# Shaping a minibinder for a DUF3788 family protein

How does a small protein grip a surface that is both greasy and charged? This site, on a DUF3788 family protein from Phycisphaerales, mixes tryptophans, valines and a proline with arginines and acidic residues. A binder must cover the nonpolar patches without stranding the polar groups between them.

The target sequence is: MVSATPHPKSPWTDRFRQPSLDELRSHYDKQACSLVDRAREMLLDFEGVREGIEWHGVPWRWTLVYTCPDDPTRAWAYLVPSPEKPQIVVPLTTEMIESIPVHRLKKHVRDGIRGGRQVADICWASWDIGTRNELEDVVSLAKRKHKMISAHN

The starting binder, 93 residues long, is: SDEEAARLRARLEAEPDVPLSELSTNEIALAVDLVETTILIVNGKEYTFPRGEPAAIAFLRQLRDGKPGYDVYAAIRIDGDTTTITITERRRR

Co-folded model of the target and the binder:
Amino acid sequence: MVSATPHPKSPWTDRFRQPSLDELRSHYDKQACSLVDRAREMLLDFEGVREGIEWHGVPWRWTLVYTCPDDPTRAWAYLVPSPEKPQIVVPLTTEMIESIPVHRLKKHVRDGIRGGRQVADICWASWDIGTRNELEDVVSLAKRKHKMISAHN
Amino acid sequence: SDEEAARLRARLEAEPDVPLSELSTNEIALAVDLVETTILIVNGKEYTFPRGEPAAIAFLRQLRDGKPGYDVYAAIRIDGDTTTITITERRRR
């Protein structure tokens, strides 16, 4: 028998109703929730950074978007609240990448840049975040991007 | 909703040069979600994406409101199961 009553959709997956942050956190276990909370804390501590929630298709679905003034990439960073593991995405222009000393970055950070999808002049660098150390390394890259944007008046 | 998706698809199938700026951020995501294939033609270079690809959606959204220092023309259409966006970016003098 096919059920006539639909099951409630996960807040993360329902493109027709924008969820709250609390609703997005509801699918995480304790450790992942802690990582997401810390990620938000660190990202929002940067000057001028604001947080929004936008639908970004599948598989990102509802995604936290971090913007700051004068950013040529529109979004400074994304936090994708995937159920298994949160993901951070830092779009980087070709110009920004040329200013980064990639050889001095930790391997996992470098790999996220090199594995990022290239669309015209934007690299969609990304990382799954499983530990606080991994989070801190990626936020350090986002800090470099923030400095580049801030230096441009 | 299914009705919003059908209306958007019908418009993008019927009109040859719908400006990207006329679509909301949600409609941009929908245009990529509705089809099996999205093609971005950026200054003559072609990039192909599967249904719902976030990098395609994010790239289009960053162009919707323009790009600092650039003149941007972007038009979107649907033909069959393909959404095609043609983009010209020219650095402003």

Every structure and every change in binding described here is computed, and none has been confirmed by measurement.

At the outset, binder Asp33 pairs with target Arg15, binder Tyr47 and Phe49 lie against target Val119, and the binder's third helix runs past target Trp60 and Trp124. Each design makes substitutions in the parent, the best binder so far, and is compared with it.

## Leu40 to Glu and Glu53 to Asn

In which direction do Leu40 to Glu and Glu53 to Asn push predicted binding? Sharply downward. In the parent, these binder residues only graze target Val119 and Val58, respectively, yet the variant has no reliable docked arrangement. Neither substitution can be blamed individually.

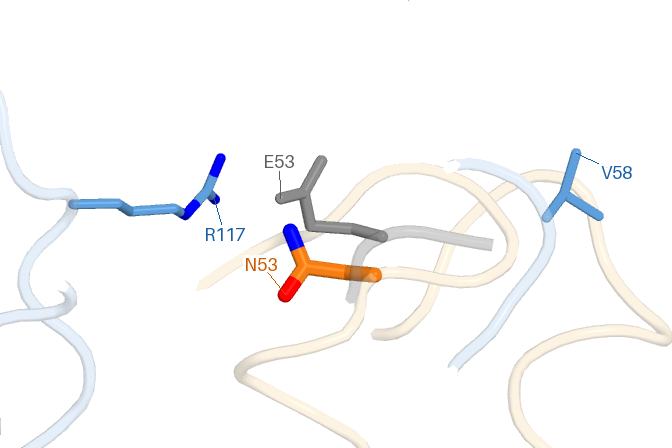
Glu53 to Asn near target Val58 and Arg117, with the old side chain gray, the new one orange and target residues blue. Dashes in these pictures mark polar contacts in a single prediction; the text counts only contacts that most of the models share.

## Ala58 to Asp

Does Ala58 to Asp strengthen binding? Yes, the prediction is stronger binding. The alanine, in the third helix, rests on target Trp124. Aspartate keeps that contact, meets target Arg74 and hydrogen-bonds to target Tyr78. A carboxylate plausibly suits this spot because hydrogen-bond donors and a positive charge surround it.

Target Val58 also changes partners, losing binder Gly52 and Pro54 while its backbone gains a hydrogen bond with binder Asp33. This design becomes the parent.

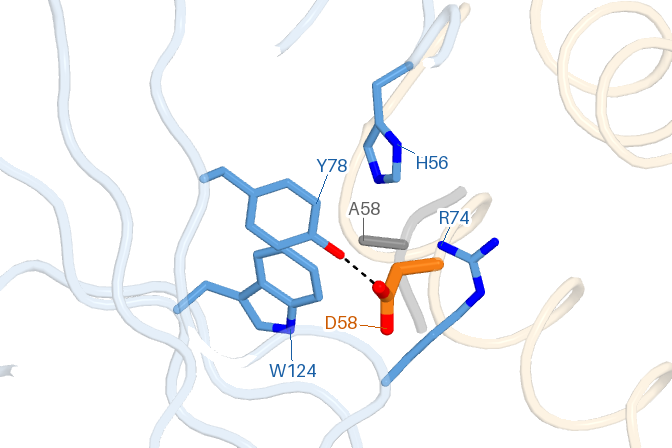
Ala58 to Asp among target His56, Arg74, Tyr78 and Trp124.

## Asn26 to Tyr

After Asn26 to Tyr, does the binder hold on more or less avidly? Much less avidly, the model suggests. The asparagine, in the second helix, has no lasting target contact. Tyrosine reaches target Arg15 and Trp55 and hydrogen-bonds to the Arg15 backbone. However, binder Leu30 and Asp33 stop packing against that arginine, and binder Asp58 leaves target Arg74. The ring may be displacing better contacts than it makes.

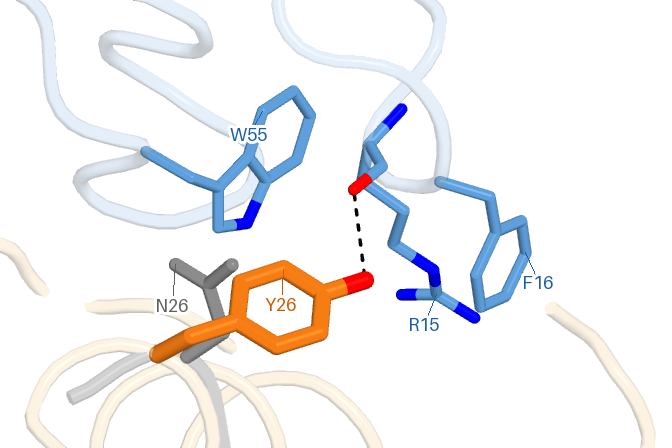
Asn26 to Tyr beside target Arg15, Phe16 and Trp55.

## Pro54 to Lys

How does Pro54 to Lys fare against the parent? Far worse, by prediction. The proline, early in the third helix, nestles against target Pro59 and Trp60. With lysine, no convincing complex forms. A long, charged chain is probably a poor substitute for a compact ring on this nonpolar patch.

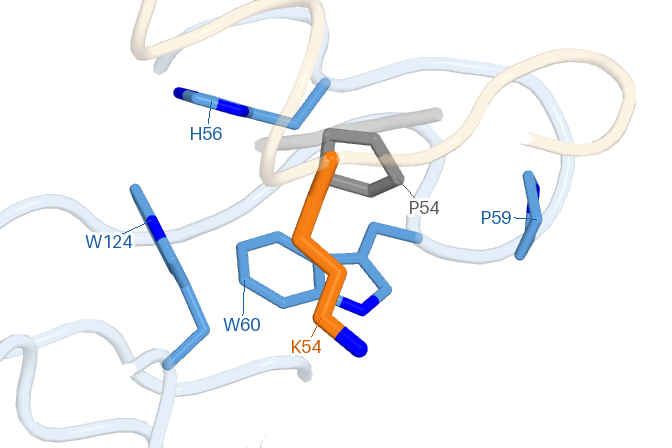
Pro54 to Lys near target His56, Pro59, Trp60 and Trp124.

## Asn26 to Tyr and Phe49 to Trp

Is it true that with Asn26 to Tyr and Phe49 to Trp, the binder no longer matches the parent? True: it is predicted to bind far less well. The phenylalanine, on the second strand, normally covers target Arg117 and Val119, but this variant's placement is uncertain. The tyrosine is already costly alone, so this pair says little about the tryptophan.

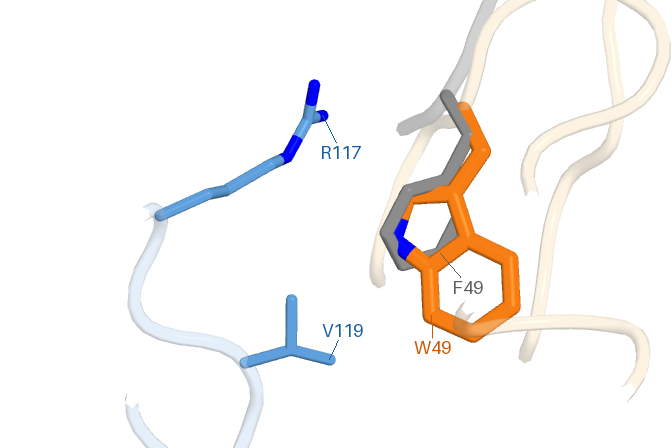
Phe49 to Trp beside target Arg117 and Val119.

## Phe49 to Trp

Does Phe49 to Trp alone affect binding? It seems to: predicted binding weakens greatly, and the model again cannot dock the binder with confidence. The larger indole may not fit where phenylalanine lies against target Arg117 and Val119.

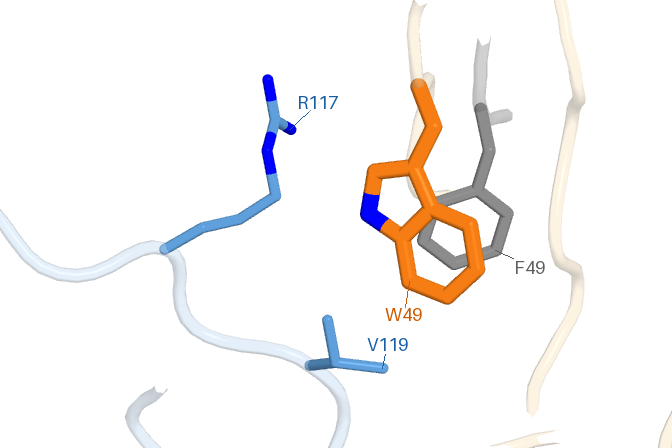
Phe49 to Trp, with target Arg117 and Val119.

## Asp33 to Gly

Which way does Asp33 to Gly move computed binding? Steeply downward. From the second helix, the aspartate forms a salt bridge with target Arg15 and hydrogen-bonds to target Trp55 and the Val58 backbone. Glycine has no side chain for these jobs and can also loosen a helix, which may be why no dependable complex emerges.

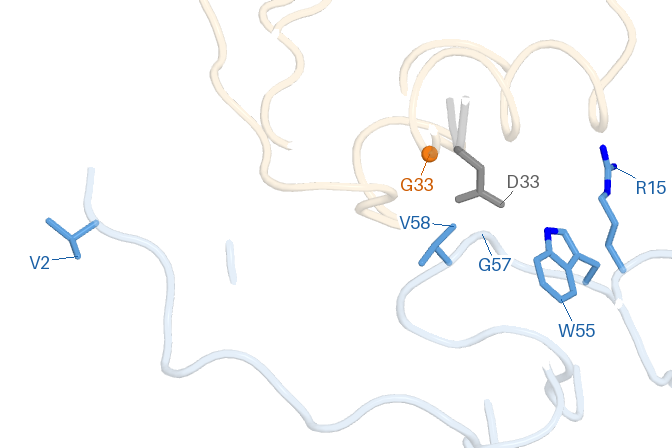
Asp33 to Gly near target Arg15, Trp55, Gly57 and Val58.

## Val42 to Tyr and Phe49 to Trp

Do Val42 to Tyr and Phe49 to Trp strengthen binding? No, modelled binding gets weaker. Binder position 42, on the first strand, stays clear of the target with either residue. The tryptophan keeps target Val119 but loses Arg117, and binder Thr48 gives up its backbone hydrogen bond to that arginine.

New contacts, binder Glu53 with target Arg117 and binder Asp65 with target Arg74, evidently do not compensate. Tryptophan can be accommodated here, but it again looks a poorer fit than phenylalanine.

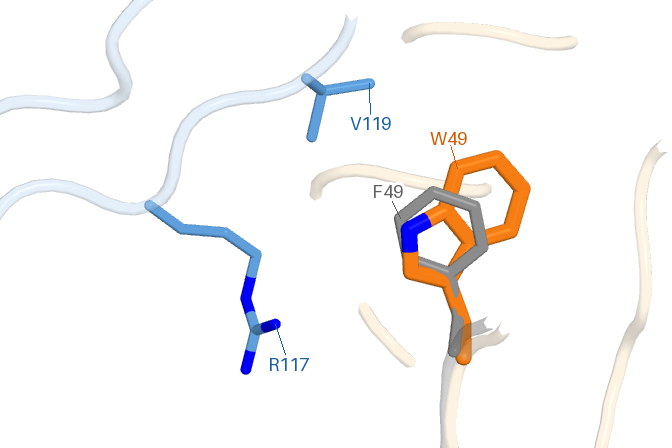
Phe49 to Trp next to target Arg117 and Val119.

## Ala29 to Asn

With Ala29 to Asn, is binding more or less avid? Far less avid, according to the prediction. The alanine, in the second helix, just brushes target Trp55. Asparagine presses against it and hydrogen-bonds to its backbone, while binder Gln62 loses a hydrogen bond to the backbone of target Pro72. That trade hardly explains so large a drop, but it shows that a new hydrogen bond guarantees nothing.

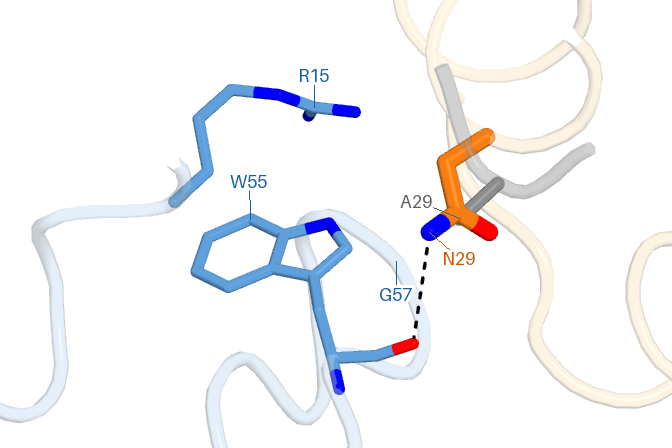
Ala29 to Asn near target Arg15, Trp55 and Gly57.

## Ala56 to Pro

How does Ala56 to Pro compare with the parent? It is predicted to fare worse. The alanine has no persistent target contact, whereas proline touches target Trp124. But the binder shifts, pulling its Ala55 off that tryptophan and its Asp58 off target Arg74. Proline lacks a backbone NH and may distort the third helix.

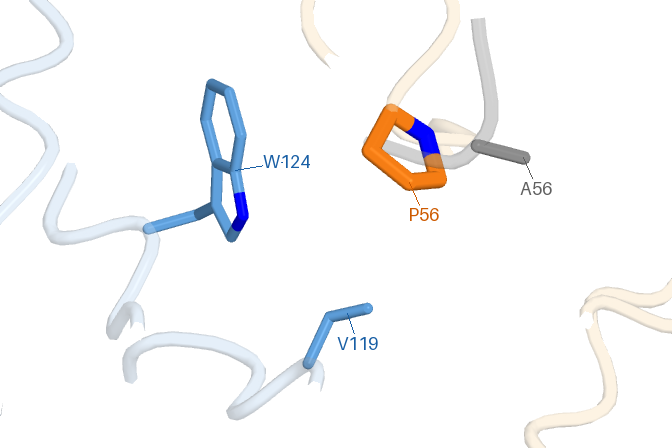
Ala56 to Pro near target Val119 and Trp124.

## Thr25 to Leu and Gly52 to Asn

True or false: do Thr25 to Leu and Gly52 to Asn leave the binder behind the parent? True, and far behind in predicted binding, with no trustworthy docking. The threonine lightly touches target Arg74, and the loop glycine skims the target from His56 to Pro59. A side chain might crowd that close approach, but the two effects cannot be separated.

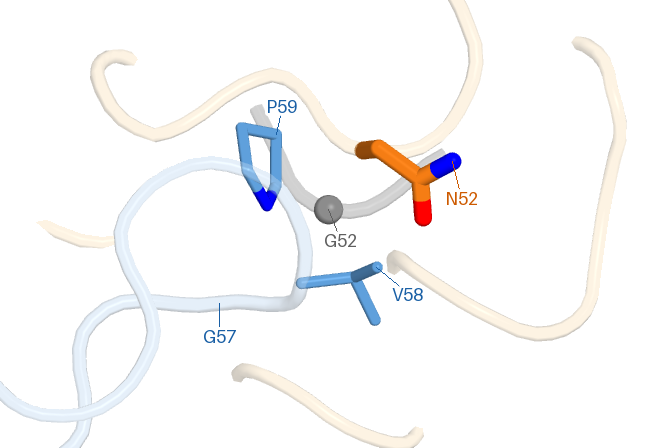
Gly52 to Asn beside target Gly57, Val58 and Pro59.

## Arg51 to Phe

Does Arg51 to Phe change how the binder binds? It appears to: computed binding falls sharply, and no settled complex is found. This loop arginine makes only glancing contact with target Pro59, so its contacts do not account for the loss.

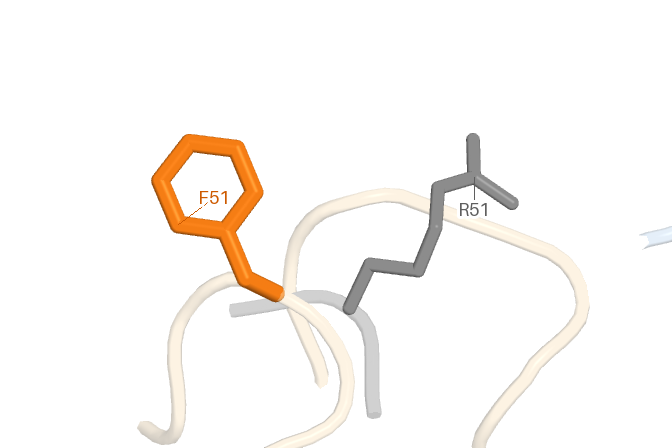
Arg51 to Phe, laid onto the parent's pose, with no target residue close enough to draw.

## Asp33 to Phe

In which direction does Asp33 to Phe push predicted binding? Far downward, with no credible docked structure. Phenylalanine offers bulk but cannot replace the salt bridge to target Arg15 or the hydrogen bond to target Trp55. Together with the glycine result, this suggests that the carboxylate itself matters.

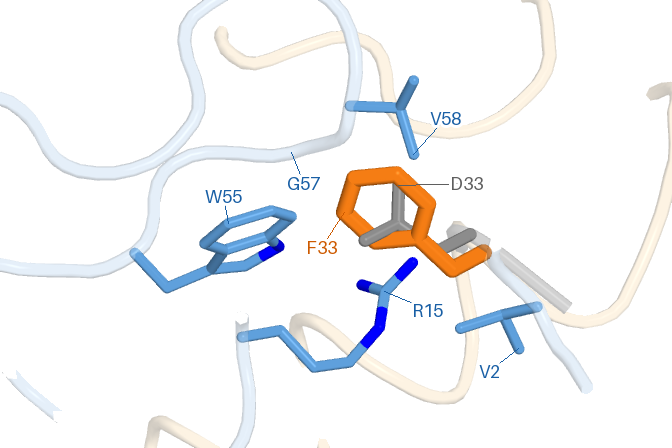
Asp33 to Phe, laid onto the parent's pose, near target Arg15, Trp55, Gly57 and Val58.

## Thr83 to Val

Does Thr83 to Val tighten binding? No, predicted binding gets much weaker. Neither residue, on the fourth strand, holds a target contact. Elsewhere, binder Asp58 and Arg61 stop packing against target Arg74, and Asp58 moves toward target His56 and Tyr78. These indirect shifts offer no clear explanation.

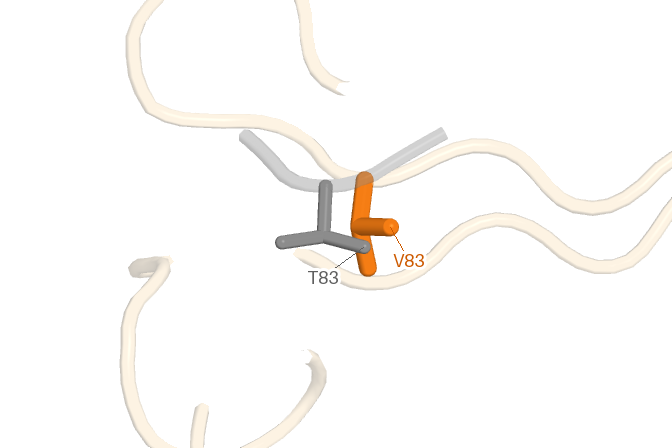
Thr83 to Val, with no target residue close enough to draw.

## Asp17 to Gly and Ala55 to Phe

After Asp17 to Gly and Ala55 to Phe, does the binder bind more or less avidly? More avidly, the model indicates. Binder position 17, in a loop, stays off the target. At binder position 55, alanine reaches only target Trp124, while phenylalanine also meets target Trp60 and Arg117. Salt bridges form from binder Asp65 to target Arg74 and from binder Lys67 to target Asp121.

An aromatic ring suits tryptophan and arginine neighbors, although neither substitution is tested alone. Both carry forward into the new parent.

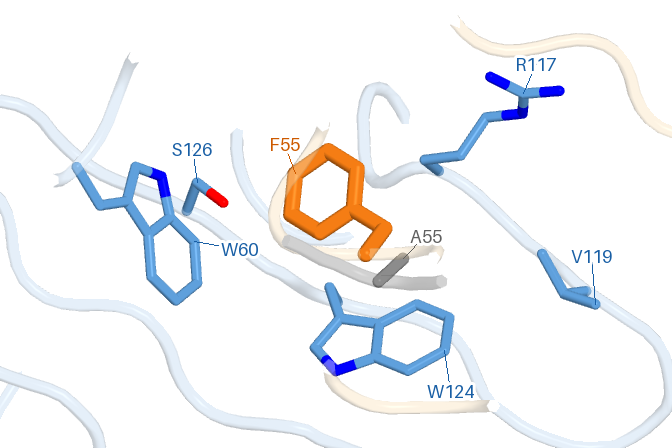
Ala55 to Phe among target Trp60, Arg117, Val119, Trp124 and Ser126.

## Pro54 to Lys in the new parent

How does Pro54 to Lys fare with Phe55 next to it? Far worse than the parent, by prediction. The proline's fit against target Pro59 and Trp60 again gives way to uncertain docking, so the neighboring ring apparently cannot make up for it.

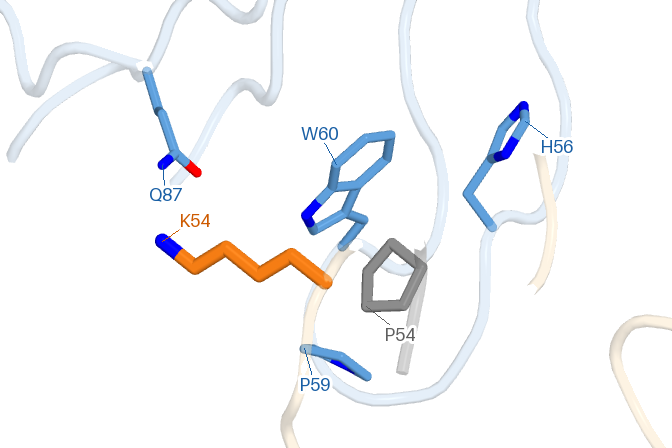
Pro54 to Lys near target His56, Pro59, Trp60 and Gln87.

## Ala14 to Arg

Is it true that with Ala14 to Arg, the binder no longer binds as well as the parent? False: it is predicted to bind better. Neither residue, in the first helix, stays in touch with the target. Binder Arg64 moves away from the like-charged target Arg74, but binder Glu89 approaches the like-charged target Asp121, so the contacts leave the gain unexplained. The substitution is kept.

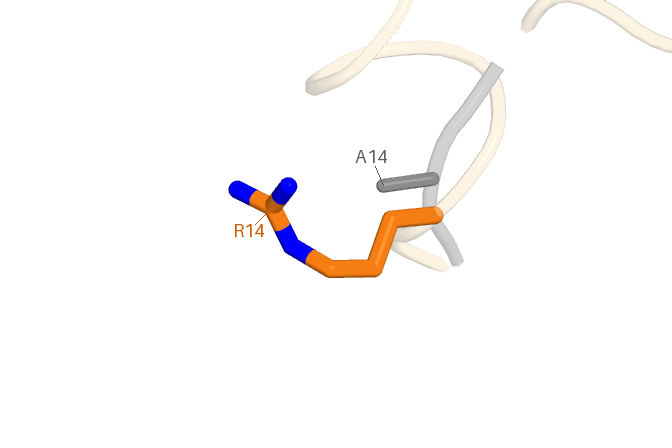
Ala14 to Arg, with no target residue close enough to draw.

## What this target wants

The best design combines Ala14 to Arg, Asp17 to Gly, Ala55 to Phe and Ala58 to Asp, and is predicted to bind far better than the starting binder.

Its sequence is: SDEEAARLRARLEREPGVPLSELSTNEIALAVDLVETTILIVNGKEYTFPRGEPFAIDFLRQLRDGKPGYDVYAAIRIDGDTTTITITERRRR

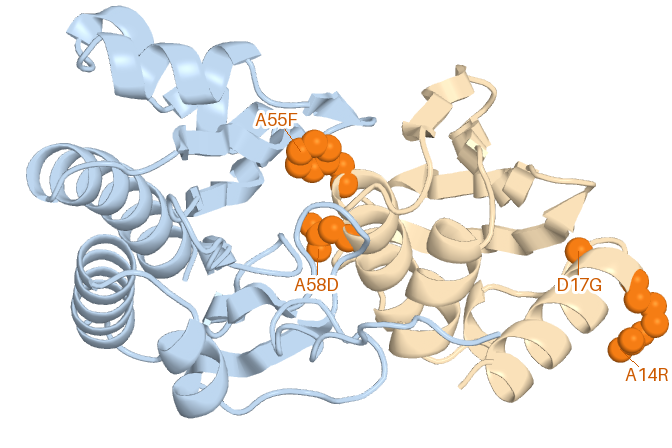
The final complex, with the target pale blue, the binder pale orange and side chains that differ from the start as orange spheres.

The predictions favor small acidic side chains at two binder positions: Asp33, facing target Arg15 and Trp55, and Asp58, hydrogen-bonded to target Tyr78 and Trp124. On the nonpolar patches they favor well-fitted rings: binder Phe49 on target Arg117 and Val119, binder Pro54 on target Pro59 and Trp60, and probably binder Phe55 against target Trp60, Arg117 and Trp124.

Binder Tyr47 and Phe59 help cover target Val119, while binder Arg61, Asp65 and Lys67 pair with target Glu54, Arg74 and Asp121, respectively. These positions are never varied, so their support is only structural.

In the binder, the predictions argue against removing the carboxylate at 33, enlarging the ring at 49, placing lysine at 54 or proline at 56, and adding bulk at 26 or 29 to reach target Trp55. They also advise care at positions such as 51 and 83, where little or no target contact does not mean that a residue is free to change.